The target is UPF0250 protein PHACT_14415 from Gammaproteobacteria.

Target sequence: MPATPEQQAPKIAFPCRYPVKVMGEAADGFEQDVLAIFQRHAPATSVDDMAARPSAKGNYLALTVTIEATGLEQLEALFADLKTLSAVKLVL

Starting nanobody, numbered sequentially: QLQLVESGGGLVQAGGSLRLSCTASGSADDMGWFRQGPGKEREFVAVIDVSDGFTYYVDSVKGRFTISRDNAKNTLYLQMNSLKSEDTAVYYCAAFPQDRAFLSYWGKGTRVTVSS

All structures and binding outcomes here are computed rather than measured.

## Round 1: A101P+L103F

Binder Ala101 rests against target Leu92, and Leu103 grazes target Pro10 and Ile12. With A101P+L103F, the nanobody is predicted to be a far poorer binder than the incumbent, the starting design. The variant cannot be placed reliably, so contacts offer no explanation.

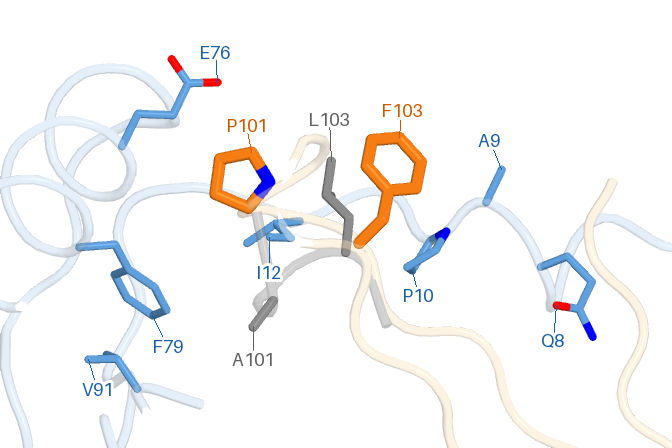
A101P+L103F overlaid on the earlier pose near target Pro10, Ile12 and Phe79, with old side chains gray, new ones orange and target residues blue. These views use one predicted model apiece and draw its polar contacts as dashes; only those that persist from model to model count as bonds in the text.

## Round 2: L103F

L103F alone replaces the leucine bordering target Pro10 and Ile12. The predicted result is a loss relative to the incumbent. No dependable pose emerges; the rigid ring may fit poorly in the starting loop.

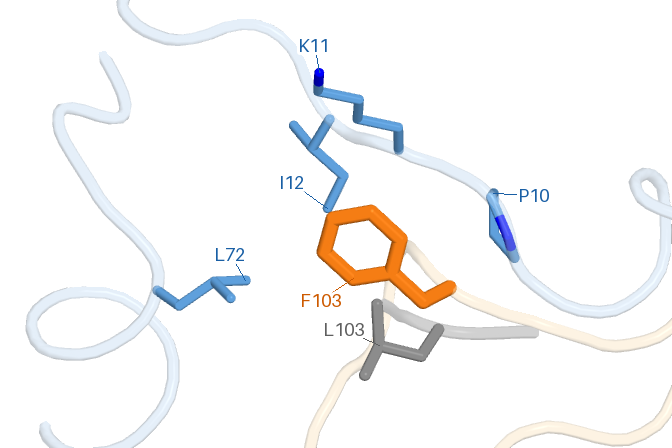
L103F overlaid on the earlier pose near target Pro10, Ile12 and Leu72.

## Round 3: D49T+Y56T+Y105D

Binder Asp49 contacts target Leu90, and Tyr105 meets target Gln8. Binder Tyr56 lies against target Met23, Tyr60 and Ala62 and hydrogen-bonds to the Arg53 backbone. As modeled, D49T+Y56T+Y105D appears to impair binding. Its placement is uncertain. Losing aromatic packing may contribute, but no substitution can be singled out.

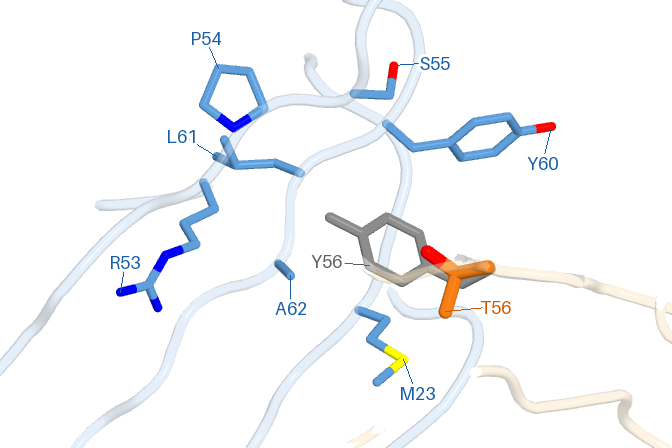
Y56T overlaid on the earlier pose near target Met23, Arg53 and Tyr60.

## Round 4: F96R+A101P+L103F

Binder Phe96 and Ala101 both contact target Leu92, while Leu103 skims target Pro10 and Ile12. F96R+A101P+L103F is predicted to improve binding and becomes the incumbent.

The pose shifts. Arg96 hydrogen-bonds to the target's Val91 backbone, Pro101 settles against its helical Leu75, Glu76 and Phe79, and binder Phe103, Phe44 and Tyr56 gather on target Leu92. Since A101P+L103F alone fared badly, F96R makes the difference in this background, perhaps by anchoring the loop where proline can meet the helix.

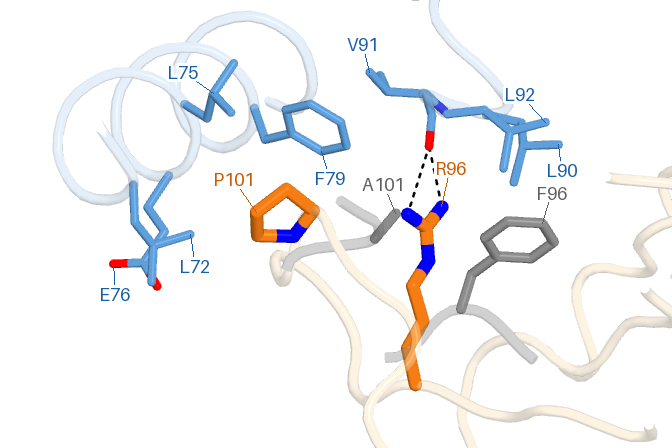
A101P and F96R with target Leu75, Glu76, Phe79 and Val91.

## Round 5: Y56D

Binder Tyr56 now contacts target Lys21, Met23, Tyr60 and Leu92. Y56D is expected to give a much poorer binder than the incumbent. No reliable pose results, plausibly because a short, charged side chain cannot cover this largely nonpolar patch.

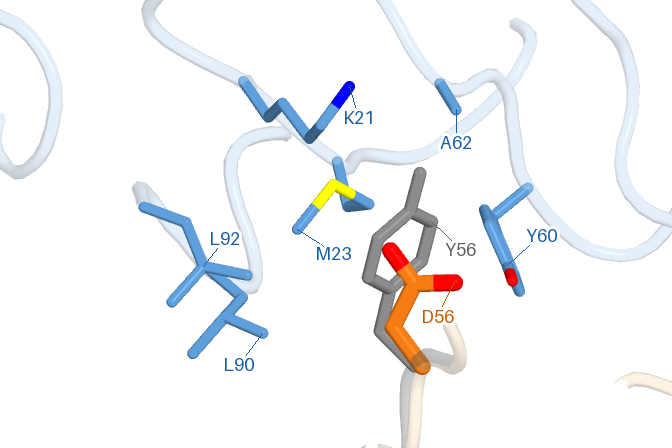
Y56D overlaid on the earlier pose near target Lys21, Met23, Tyr60 and Leu92.

## Round 6: D49S+R96Q+S104T

Binder Arg96 bonds to the target's Val91 backbone, while Asp49 and Ser104 brush target Lys89 and Pro5, respectively. For D49S+R96Q+S104T, the computed result is a loss in binding.

Ser49 reaches target Leu90 and salt bridges form elsewhere, but Gln96 and Thr104 make only glancing contacts. The missing backbone hydrogen bond may outweigh the additions.

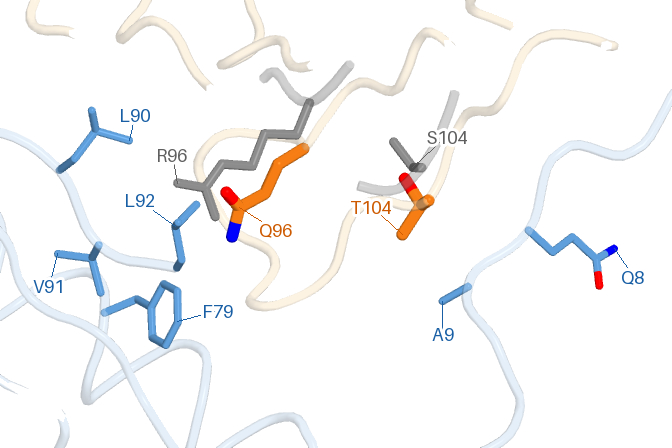
R96Q and S104T with target Gln8, Phe79, Val91 and Leu92.

## Round 7: D99E+P101L+S104F

Binder Pro101 sits on the target helix, with Asp99 grazing target Phe79 and Ser104 target Pro5. In the model, D99E+P101L+S104F appears to leave binding about unchanged, and the incumbent stays.

Leu101 contacts target Leu75, Phe79, Val91 and Leu92, and its backbone bonds to Glu76. Phe104 forms a backbone hydrogen bond with target Gln8, while Glu99 remains peripheral. Why the added contacts bring no gain is unclear.

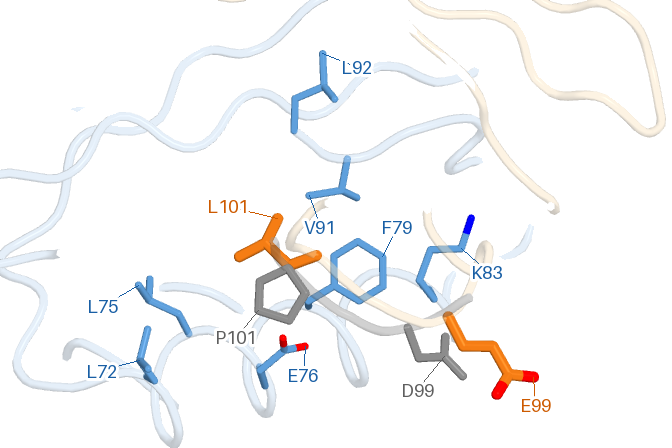
P101L and D99E with target Leu75, Glu76, Phe79 and Leu92.

## Round 8: F54M

Binder Phe54 nestles among target Met23, Tyr60, Lys89 and Leu90. F54M is predicted to impair binding severely. The variant has no trustworthy pose. Methionine is also hydrophobic, so the site seems to need the ring's flat, rigid shape.

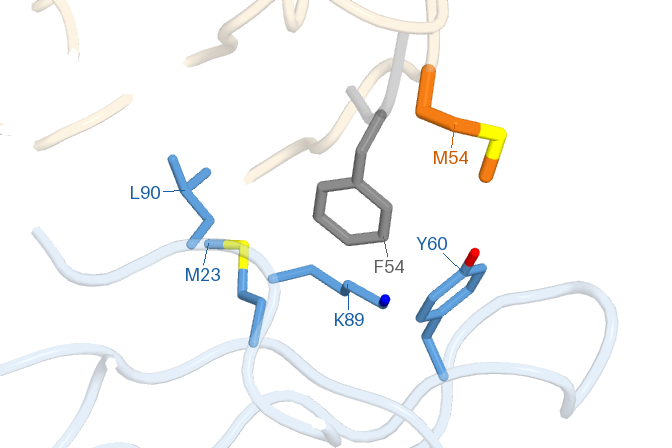
F54M with target Met23, Tyr60, Lys89 and Leu90.

## Round 9: D49T

Binder Asp49 only brushes target Lys89. D49T is expected to make a better binder than the incumbent and is carried forward.

Thr49 contacts target Leu90, and binder Asp52 gains a salt bridge to target Lys89. A neutral side chain bearing a methyl group presumably suits the leucine better, and removing the charge may free the lysine to pair with Asp52.

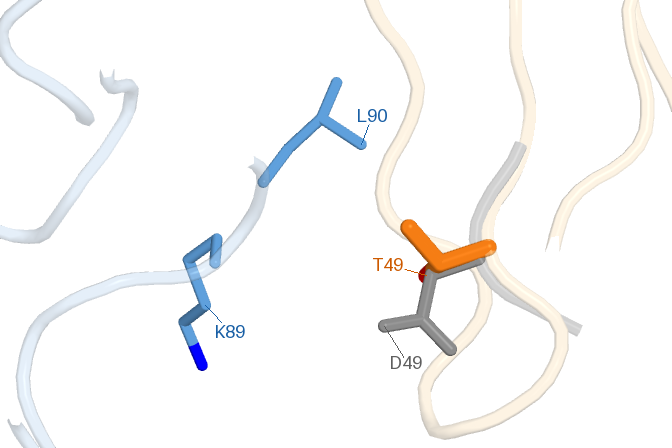
D49T with target Lys89 and Leu90.

## Round 10: D99G

Binder Asp99 makes marginal contact with target Lys83. The predicted result for D99G is parity with the incumbent, which is retained. Gly99 is equally marginal, suggesting that the carboxylate contributes little.

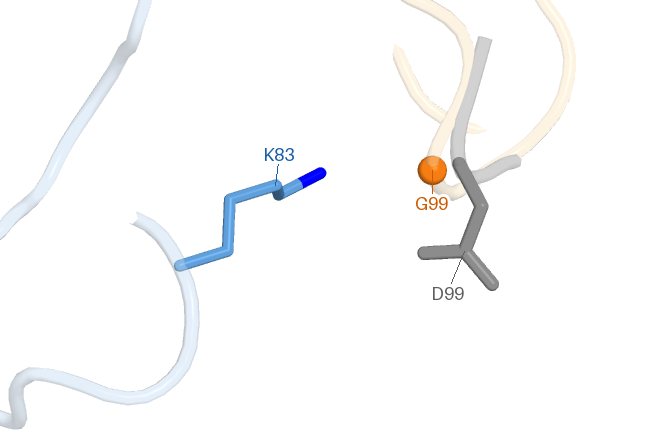
D99G with target Lys83.

## Round 11: P97T+D99G

Binder Pro97 has no persistent target contact, and Asp99 skims target Lys83. When modeled, P97T+D99G appears to enhance binding, and it becomes the incumbent.

Neither new residue adds a contact, but binder Ser104 gains a backbone-to-backbone hydrogen bond with target Gln8, while binder Val47 and Thr49 ease off target Leu90. Because D99G alone was neutral, P97T is implicated, possibly in concert with glycine. Releasing proline's backbone constraint may let the loop settle differently.

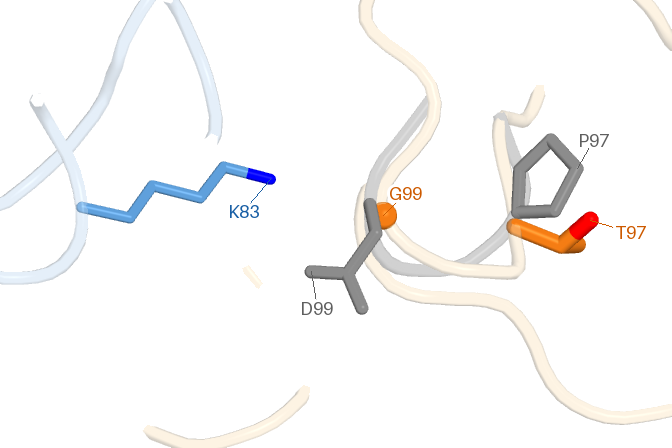
D99G and P97T with target Lys83.

## Round 12: F54W+F103R

Binder Phe54 occupies the patch around target Met23 and Tyr60, and Phe103 lightly touches target Gln8 and Leu92. F54W+F103R is predicted to weaken binding greatly. No credible pose is obtained. Tryptophan may be too bulky, although the new charge could also be responsible.

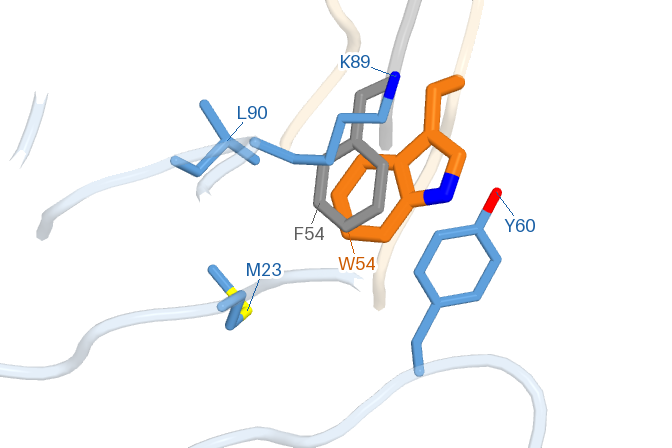
F54W with target Met23, Tyr60, Lys89 and Leu90.

## Round 13: R96Y+F102M

Binder Arg96 holds the target's Val91 backbone, and Phe102 sits among target Pro10, Ile12, Tyr18, Leu72 and Leu75. R96Y+F102M is expected to yield a far poorer binder than the incumbent.

In a shifted pose, Tyr96 lies against target Lys83 and Met102 against target Leu75, Glu76 and Phe79. Binder Phe54 and Tyr56 lose some packing, suggesting that changing both anchors disturbs the wider interface.

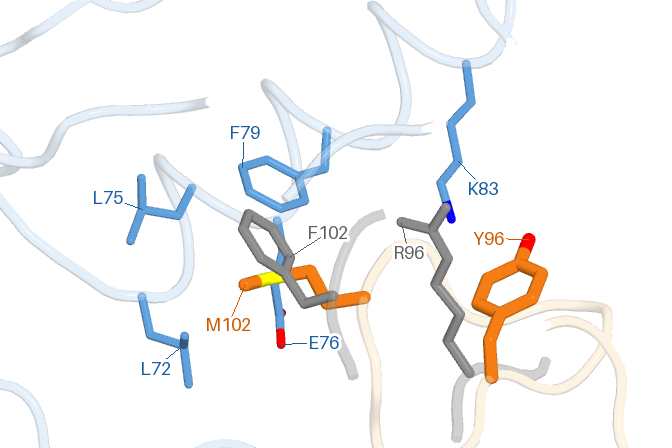
F102M and R96Y near target Leu75, Phe79 and Lys83, with the old binder overlaid on the new pose.

## Round 14: D29E+D30Q+S104G

Binder Asp29 has no stable partner, Asp30 grazes target Leu90, and Ser104 pairs with the target's Gln8 backbone. For D29E+D30Q+S104G, the computed result is a large loss in binding.

The pose moves, and Gln30 bonds to the target's Lys89 backbone, but Glu29 and Gly104 lack lasting contacts. Binder Phe54 and Tyr56 again lose packing. Glycine may loosen the backbone pairing, though its effect is not isolated.

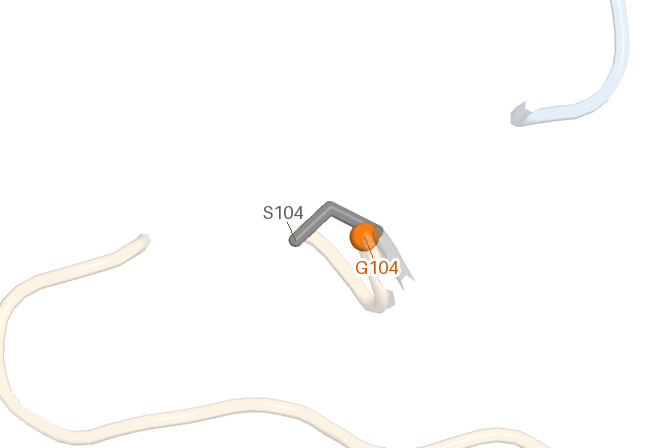
S104G, with the old binder overlaid on the new pose and no target residue close enough to draw.

## Round 15: D29E+Q98L+R100Y

Binder Arg100 forms a salt bridge with target Glu76, while binder Asp29 and Gln98 lack steady contacts. As modeled, D29E+Q98L+R100Y appears to leave binding essentially unaffected and is not adopted.

Tyr100 leans on target Glu76, Glu29 pairs with target Lys83, and Leu98 stays unengaged. One salt bridge may compensate for the other.

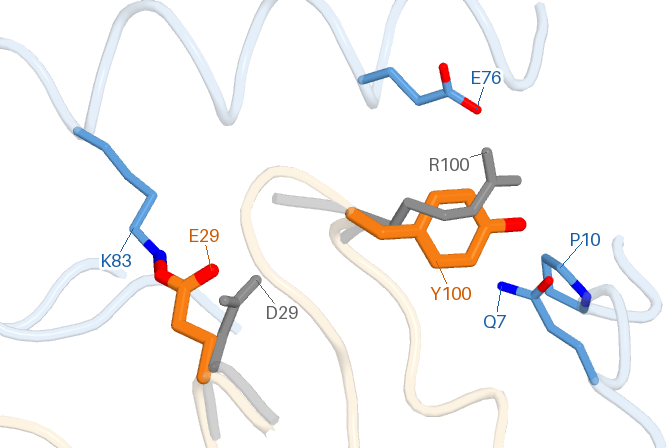
R100Y and D29E with target Glu76 and Lys83.

## Round 16: T49D+G99Q

Binder Thr49 borders target Lys89 and Leu90, and Gly99 borders target Lys83. T49D+G99Q is predicted to impair binding sharply.

Both new residues touch the target only faintly, and binder Ser104 loses its bond to target Gln8. Restored charge near the target's Leu90 and reduced loop flexibility could each contribute.

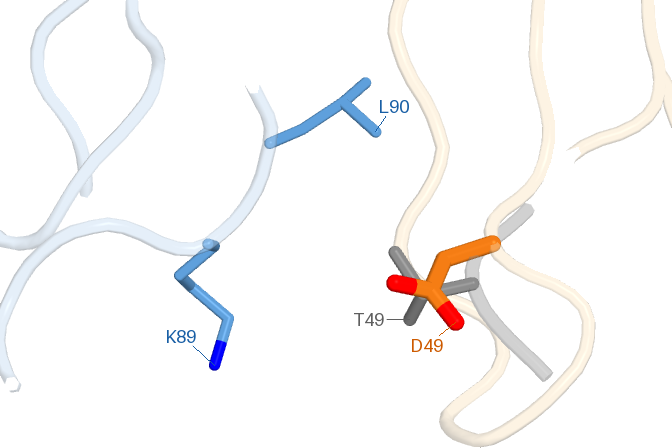
T49D with target Lys89 and Leu90.

## Round 17: F102K+Y105D

Binder Phe102 fills the hydrophobic site around target Ile12 and Tyr18, and Tyr105 rests on target Gln7. F102K+Y105D is expected to produce a poorer binder than the incumbent.

The pose shifts, Lys102 retains only target Leu72, Asp105 disengages, and the backbone bond to target Gln8 disappears. A charged lysine presumably suits this nonpolar site poorly, but either substitution may matter.

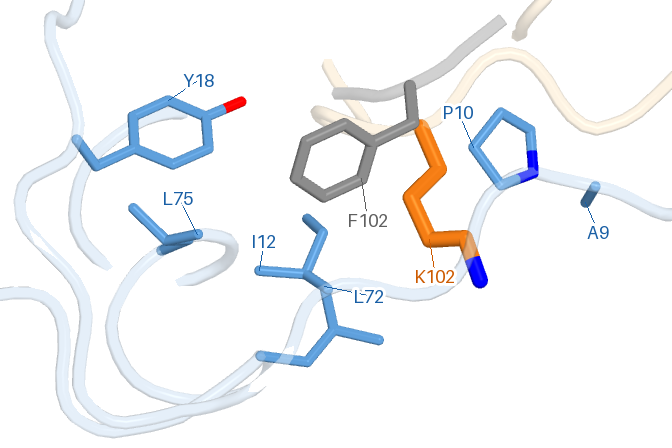
F102K with target Pro10, Ile12, Tyr18, Leu72 and Leu75.

## Final design and target preferences

The best design carries D49T+F96R+P97T+D99G+A101P+L103F, from rounds 4, 9 and 11. It is predicted to bind far better than the start, with a confidently modeled interface.

Final sequence: QLQLVESGGGLVQAGGSLRLSCTASGSADDMGWFRQGPGKEREFVAVITVSDGFTYYVDSVKGRFTISRDNAKNTLYLQMNSLKSEDTAVYYCAARTQGRPFFSYWGKGTRVTVSS

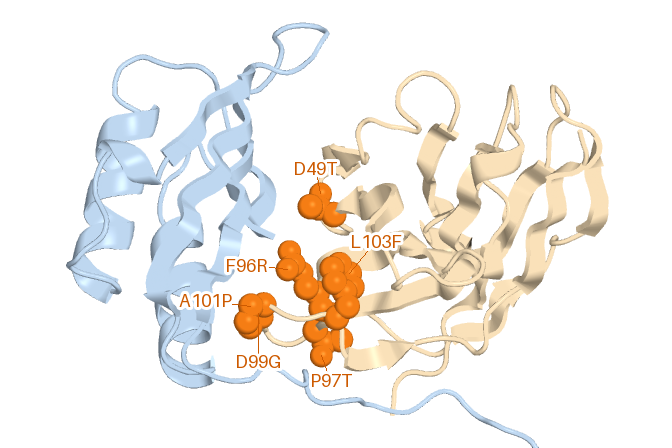
The final complex, with the target pale blue, the binder pale orange and side chains that differ from the start as orange spheres.

The predictions favor aromatic binder residues on two largely nonpolar target surfaces. Phe54 and Tyr56 cover target Met23, Tyr60 and Leu90, while Phe102 sits among target Pro10, Ile12, Tyr18, Leu72 and Leu75. They also favor hydrogen bonds to the target backbone, from binder Arg96 to Val91 and from the binder's backbone at position 104 to Gln8.

In support, the preferred binder has neutral threonine at 49, a nonpolar residue such as proline at 101 against the target helix, and Thr97 with Gly99 in the loop. Positions 98 and 100 appear more tolerant.

The predictions argue against aspartate at binder position 49 or 56 and methionine at 54. On the weaker evidence of combined substitutions, they also disfavor replacing Arg96 or Phe102, enlarging Phe54, and placing glycine at 104.